Reshaping a nanobody against a carrier domain-containing protein

The target is a carrier domain-containing protein, and the sequence used here may be a single domain of it. The binder, a nanobody, faces a site made of helices and a connecting loop, where exposed hydrophobic side chains lie beside charged ones.

Target sequence: MERNEVLEQLQGIFRSVLNEPELQLNFDMSTNDIDNWDSITNMTIISEIESRYGIHFKMRDIIKSKNVGDMCDVIIRNS

Starting nanobody: QLQLVESGGGLVQAGGSLRLSCTASGSVYIMGWFRQGPGKEREFVAYIDVDDGYTYYADSVKGRFTISRDNAKNTLYLQMNSLKSEDTAVYYCAAFDGEEPGNLVWGKGTRVTVSS

Predicted starting complex, target first:
């Protein structure tokens, strides 16, 4: 699965969970760049990713994911 | 359906200690604690990875709080030491269901009040 393909899919998840229908994701974005992306919504986003891809995040993967790009890489590695 | 039941909340004086418990009704792989203080947003406190015991803490509680787990009892603990008035909150247990990807479950919370 391509990194850009995963990014586009994550954009849909972020838009839905954060209620930001016009949000444009890029790989470098972090919680500092998106106001509605906090501890609670992060866990909800992770939940939606797990459901979509049929994967389980490890705690280390959650902690080491500094930005959207890191999340894409976790998804690719575990798909 | 996975359920989480918290207990151990109560009234404690500043500088005191309290131990919270959360029992899960089914398989889990990540468990953690969040809290919501009066007039504040719910915030992360600590997580534990059930498989390898890896732990992670919010900066505000590092060195004072210890998360642990009894796998045989399927129970998560939060040992809270050196409590401050700022720790006053409803504490929520959260977990990912081990049998269903994407199933994030929250407990109903247990209240902790730290008096000065």

On the target, one helix presents Ile40, Met43, Ile46, Ser47 and Glu50. A loop runs from Gly54 to Lys58, and the next helix offers Met59, Arg60 and Ile63. Numbering is sequential along each chain and follows no antibody scheme.

All structures here are computer-generated, and the effects on binding are predicted from them, not measured. Each candidate makes replacements in the working design, the best binder so far, and is compared with it.

The first candidate carries Gly98Arg, in the nanobody's third binding loop, where glycine only grazes the target's His56. With this replacement in place, the target is predicted to be engaged better than by the starting nanobody. Arg98 makes a backbone hydrogen bond with His56, while the binder's Gly102 loses one to the target's Ser47. The new tie to the target's loop probably outweighs that loss. Arg98 is carried forward.

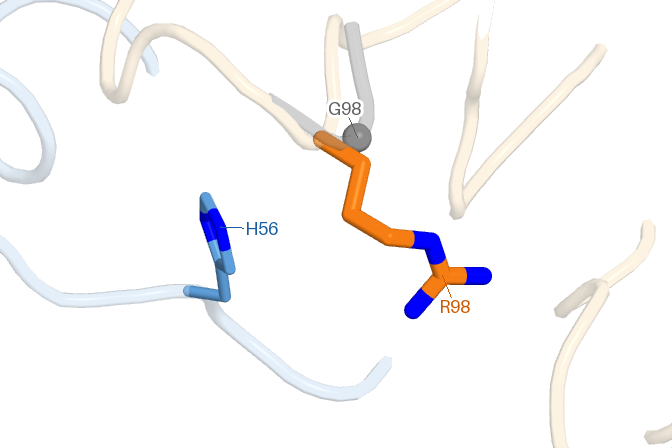
Gly98Arg is shown with the old residue in gray, the new side chain in orange and the target's His56 in blue. In every panel, a dashed line is a polar contact in that particular model; the text follows the consensus of the predictions, so the two can differ.

Phe96Tyr adds a hydroxyl to a ring that rests against the target's Met43, Ile46, Ser47 and Glu50. Were the binder to take it on, the expected result would be a large loss of binding. Tyrosine keeps these contacts except Ser47, and the binder's Phe34 leaves the target's Ser39, although other contacts form. A hydroxyl may be hard to accommodate on this largely hydrophobic patch. Phe96 stays.

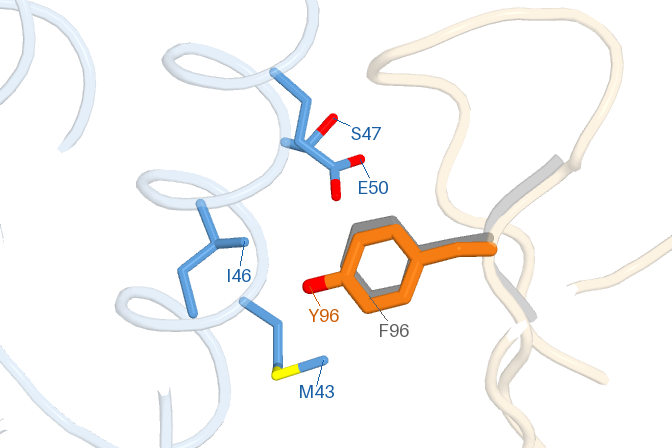
Phe96Tyr is seen against the target's Met43, Ile46, Ser47 and Glu50.

Tyr56Trp and Gly102Tyr come together. The binder's Tyr56 lies on the target's Ile63, and Gly102 skims its Ser47, Glu50 and Ser51. If given both, the binder is predicted to bind far worse. No reliable arrangement of the complex emerges. Both side chains grow, so crowding is plausible, but neither can be blamed alone. The pair is dropped.

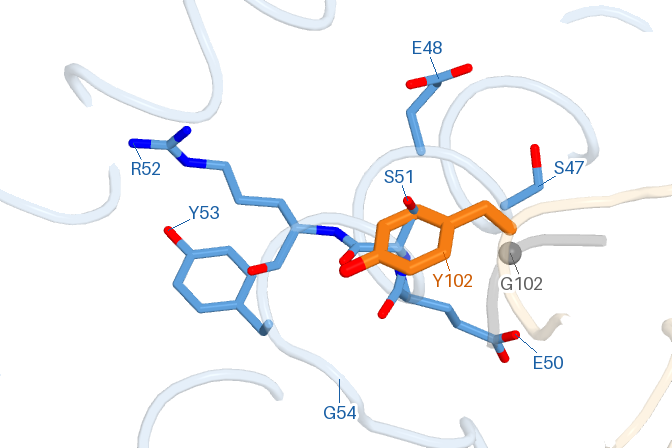
Gly102Tyr, laid onto the earlier design's pose, appears with target residues including Ser47, Glu50 and Ser51.

Ile30Leu moves the branch point of a side chain that touches the target's Met59. Predicted affinity, with the working design as reference, decreases. Leucine still touches Met59, and the binder's Gly102 regains its backbone hydrogen bond to the target's Ser47, so the contacts do not explain the decline. Ile30 is retained.

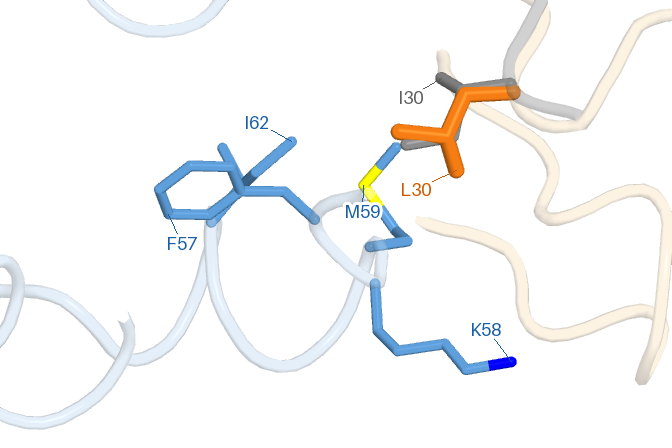
Ile30Leu is drawn with the target's Phe57, Lys58, Met59 and Ile62.

Phe96Gly removes the ring that meets the target's Met43, Ile46, Ser47 and Glu50. It would seem that this leaves computed affinity much lower. The binder can no longer be placed with confidence, probably because glycine offers the helix no hydrophobic bulk and also loosens the binder's backbone. The working design is unchanged.

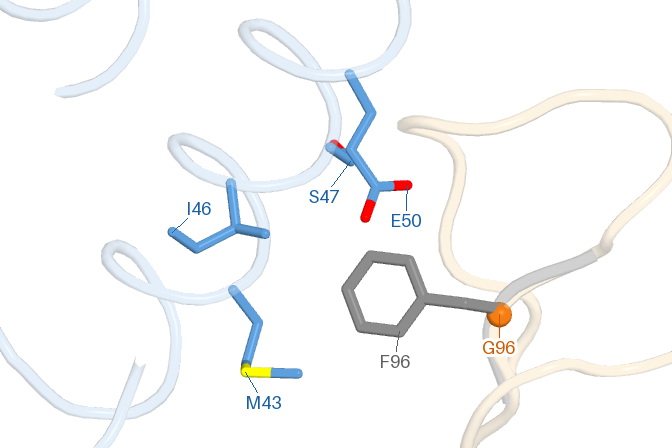
Phe96Gly, laid onto the earlier design's pose, faces the target's Met43, Ile46, Ser47 and Glu50.

Pro101Ile alters a third-loop residue lying against the target's Glu50, Gly54 and His56. When it is applied, modelled binding should persist at about the same strength. Isoleucine keeps Glu50 and Gly54 but gives up His56, which suggests that another nonpolar side chain can do much of proline's job. With no clear gain, Pro101 remains.

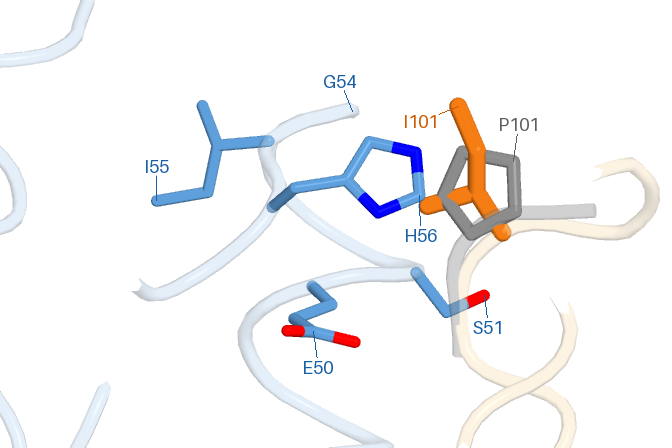
Pro101Ile is shown near the target's Glu50, Ser51, Gly54, Ile55 and His56.

The next candidate combines Tyr29His and Phe96Met. Tyr29, in the first binding loop, hydrogen-bonds to the target's Glu50 and His56 and leans on the latter, while Phe96 covers the helical patch around Met43. With both replacements in place, the target is predicted to be engaged better than by the working design. His29 and Met96 keep their predecessors' partners, so the contacts alone give no explanation. A smaller polar ring and a flexible hydrophobic chain may fit more comfortably, though the credit cannot be divided. Both are carried forward.

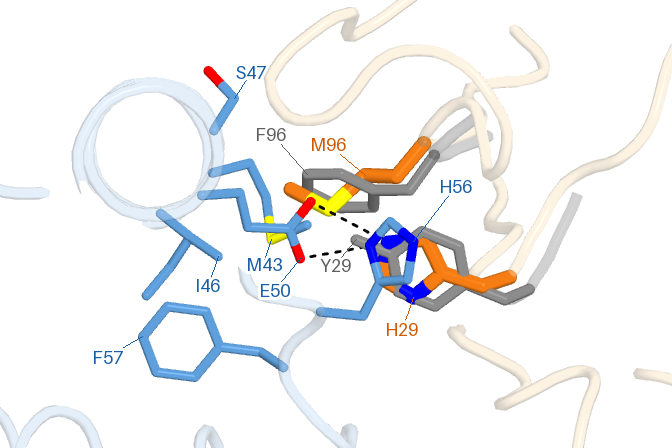
Tyr29His and Phe96Met appear with the target's Met43, Ile46, Ser47, Glu50, His56 and Phe57.

Ile30Trp puts a broad aromatic ring where isoleucine meets the target's Met59. Were the binder to adopt it, the predicted result would be a loss of binding. Tryptophan reaches Met43 as well, and contacts around the binder's Phe34 and Tyr47 shift, but neighboring His29 loses its hydrogen bonds to the target's Glu50 and His56. The added packing seems to come at the expense of that polar anchor. Ile30 stays.

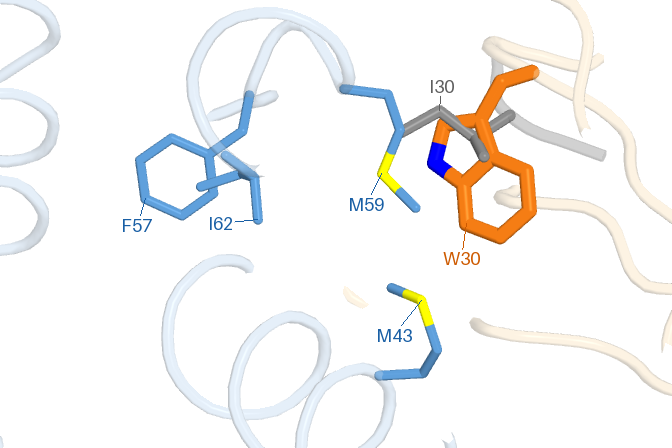
Ile30Trp is drawn among the target's Met43, Phe57, Met59 and Ile62.

Asp52Glu and Tyr54Glu change the second binding loop, where Asp52 forms a salt bridge with the target's Arg60 and Tyr54 rests on its Met59 and Arg60. If the binder receives both, it is expected to bind far worse. Glu52 bridges to Lys58 and Arg60, and Glu54 to Arg60, but position 54 loses Met59, and the binder's Met96 loses the target's Met43. Salt bridges compete with water and may be poor compensation for hydrophobic packing. Neither replacement is kept.

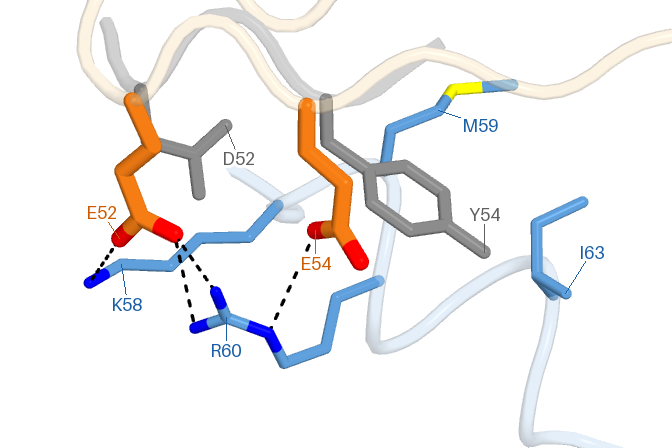
Asp52Glu and Tyr54Glu are shown with the target's Lys58, Met59, Arg60 and Ile63.

Arg98Gly restores the original residue where arginine makes its backbone hydrogen bond with the target's His56. Computed affinity, relative to the working design, falls sharply. No dependable pose is found, which supports the idea that arginine helps seat this loop. The starting nanobody does have a modelled pose with glycine, so the effect may depend on binder positions 29 and 96. Arg98 remains.

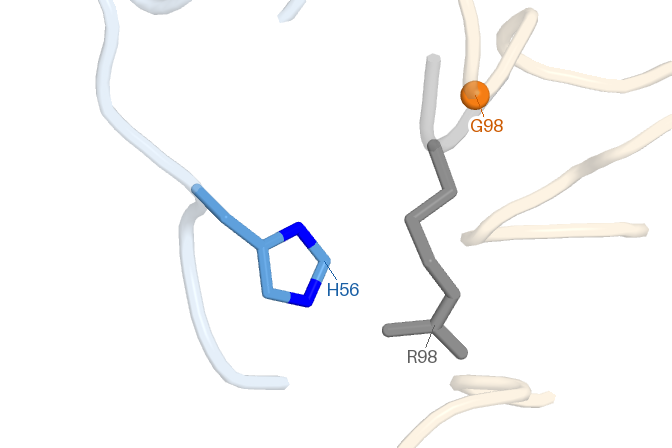
Arg98Gly is seen beside the target's His56.

Tyr54Ile exchanges the ring lying across the target's Met59 and Arg60 for a shorter, branched side chain. This appears to leave predicted affinity lower. Isoleucine touches Arg60 but misses Met59, as glutamate does at this position, so the reach of the flat ring probably matters more than hydrophobicity alone. Tyr54 is retained.

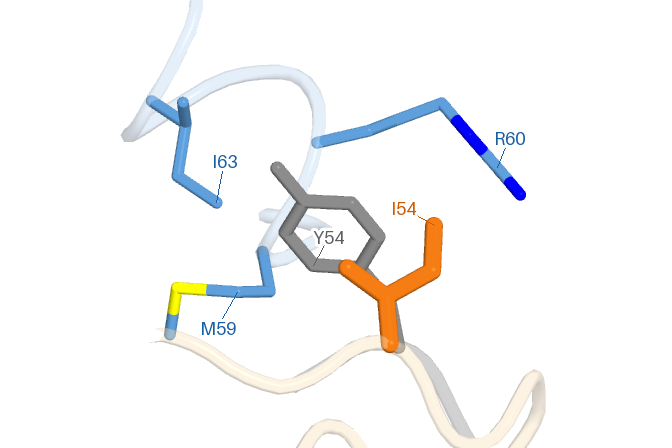
Tyr54Ile is drawn with the target's Met59, Arg60 and Ile63.

Asp97Asn and Arg98Pro alter neighbors at the target's His56, which Asp97 brushes and Arg98 holds by a backbone hydrogen bond. When they are applied, modelled binding should weaken greatly. Neither new residue touches the target consistently, and the binder's His29 loses its hydrogen bond to His56, while binder residues 101 to 103 gain contacts at the target's Ser47 and Ser51. Proline restricts the backbone and lacks an amide hydrogen, so it may reshape the loop, although Asn97 could contribute. Both are discarded.

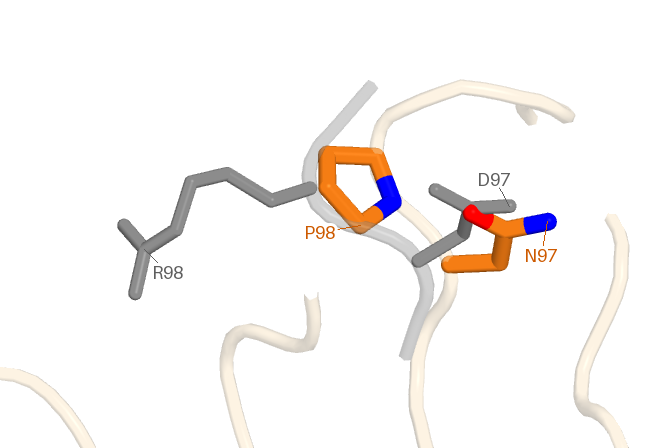
Asp97Asn and Arg98Pro are shown with the old binder laid onto the new pose and no target residue close enough to draw.

Asp49Leu replaces a residue that touches the target's Met59 and hydrogen-bonds to its backbone. With leucine in place, the target is predicted to be engaged far worse than by the working design. The complex has no trustworthy pose. Leucine resembles aspartate in shape, but its side chain cannot accept a hydrogen bond, which points to that bond as an anchor. Asp49 stays.

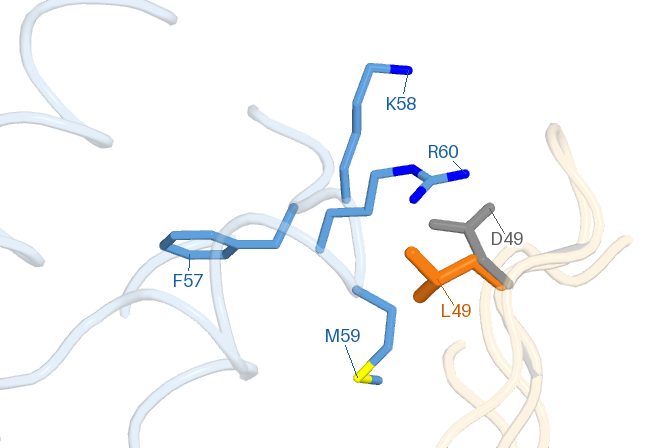
Asp49Leu, laid onto the earlier design's pose, appears with the target's Phe57, Lys58, Met59 and Arg60.

Tyr56Phe takes the hydroxyl off the binder ring that rests on the target's Ile63. Were the binder to take it on, the expected result would be little change in binding. Phenylalanine makes the same contact, suggesting that the ring does the work here. The working design keeps Tyr56.

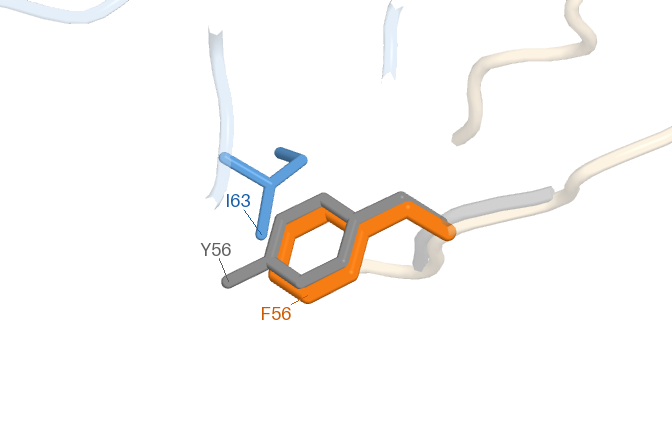
Tyr56Phe is seen next to the target's Ile63.

Tyr47Gly removes a side chain just before the second binding loop that lies against the target's Met43 and Met59. If the binder is given this replacement, it is predicted to bind better. Glycine scarcely reaches Met59, but the binder's Phe34 now settles against Met43. The tyrosine may have been keeping neighboring surfaces from fitting closely. Gly47 is carried forward.

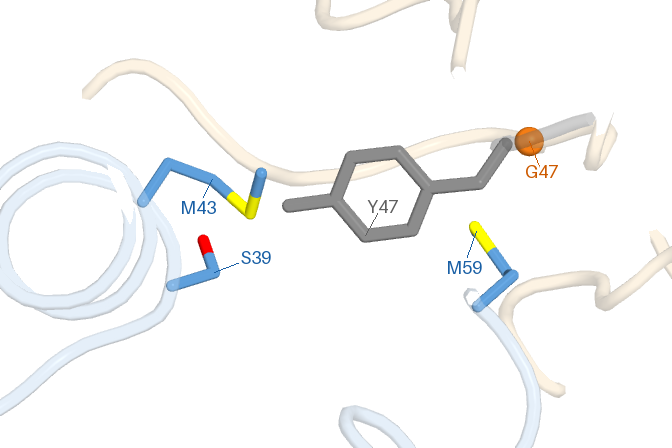
Tyr47Gly is shown with the target's Ser39, Met43 and Met59.

Asp97Leu puts a nonpolar side chain at a position in only glancing contact with the target's His56. Predicted affinity, measured against the working design's prediction, decreases. Leucine touches His56 just as lightly, while the binder's His29 loses a hydrogen bond to the backbone of the target's Phe57, and the binder's Phe34 leaves Met43. Aspartate may therefore support the interface indirectly by shaping its loop. Asp97 remains.

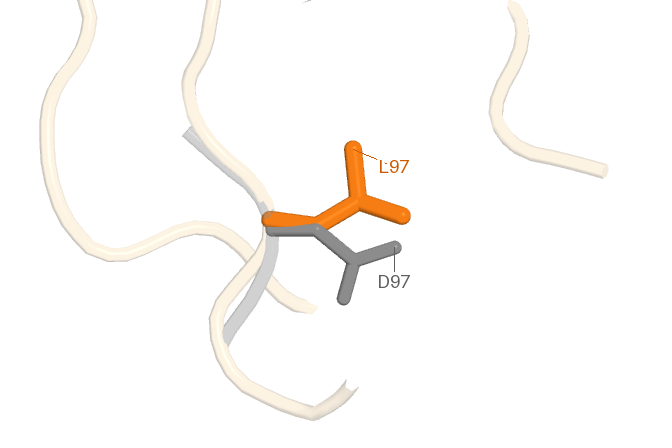
Asp97Leu is shown with no target residue near enough to be drawn.

Pro101Leu and Gly102Gln come as a pair. Pro101 sits against the target's Glu50, Gly54 and His56, and Gly102 lightly meets its Ser47, Glu50 and Ser51. It would seem that the pair leaves computed affinity lower. Neither new residue keeps a stable contact. The binder's Asn103 reaches Ser47, but its His29 and Phe34 again lose the target's Phe57 and Met43, respectively. The loop probably shifts, through either replacement or both, and neither is kept.

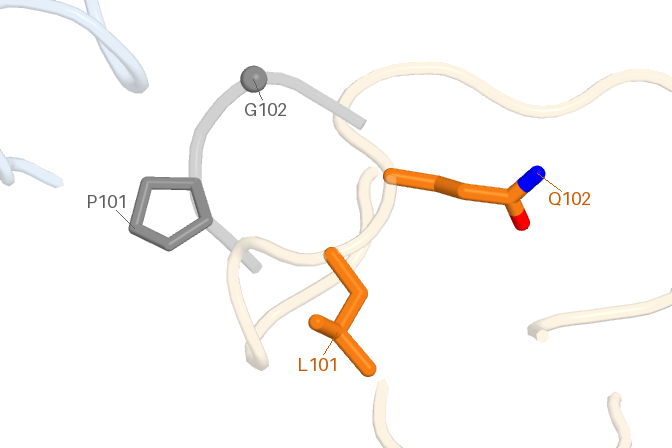
Pro101Leu and Gly102Gln appear with the old binder laid onto the new pose and no target residue within drawing range.

The best design overall carries Tyr29His, Tyr47Gly, Phe96Met and Gly98Arg. It is predicted to bind far better than the starting nanobody, and its interface is modelled with confidence.

Final nanobody: QLQLVESGGGLVQAGGSLRLSCTASGSVHIMGWFRQGPGKEREFVAGIDVDDGYTYYADSVKGRFTISRDNAKNTLYLQMNSLKSEDTAVYYCAAMDREEPGNLVWGKGTRVTVSS

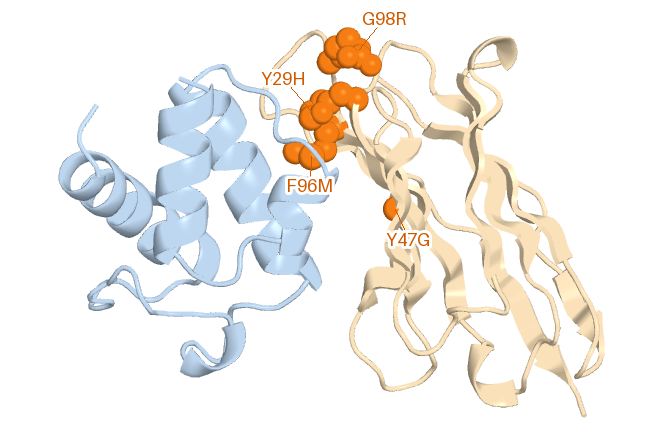
The whole final complex shows the target in pale blue and the binder in pale orange, with side chains that differ from the start as orange spheres.

The predictions favor a binder that covers the target's hydrophobic helical surfaces. Binder position 96 suits a sizeable nonpolar side chain, methionine or phenylalanine, against the target's Met43 and Ile46, and does poorly with tyrosine or glycine. Around the target's Met59, Arg60 and Ile63, the favored binder residues are isoleucine at 30, tyrosine at 54, and tyrosine or phenylalanine at 56, with glycine preferred to tyrosine at 47. The binder's Phe34, Arg42, Phe44, Leu104 and Trp106 add packing, though no candidate tests them.

The predictions also favor well-placed hydrogen bonds along and beside the target's loop: from the binder's His29 to Glu50 and the Phe57 backbone, from its Arg98 to His56, and from its Asp49 to the Met59 backbone. In the third binding loop, position 101 accepts proline or isoleucine, and Asp97 is best kept. So is Gly102, although that evidence comes only from paired replacements. The changes to avoid are those that remove these polar anchors, add bulk that disturbs them, or trade aromatic packing for extra charge.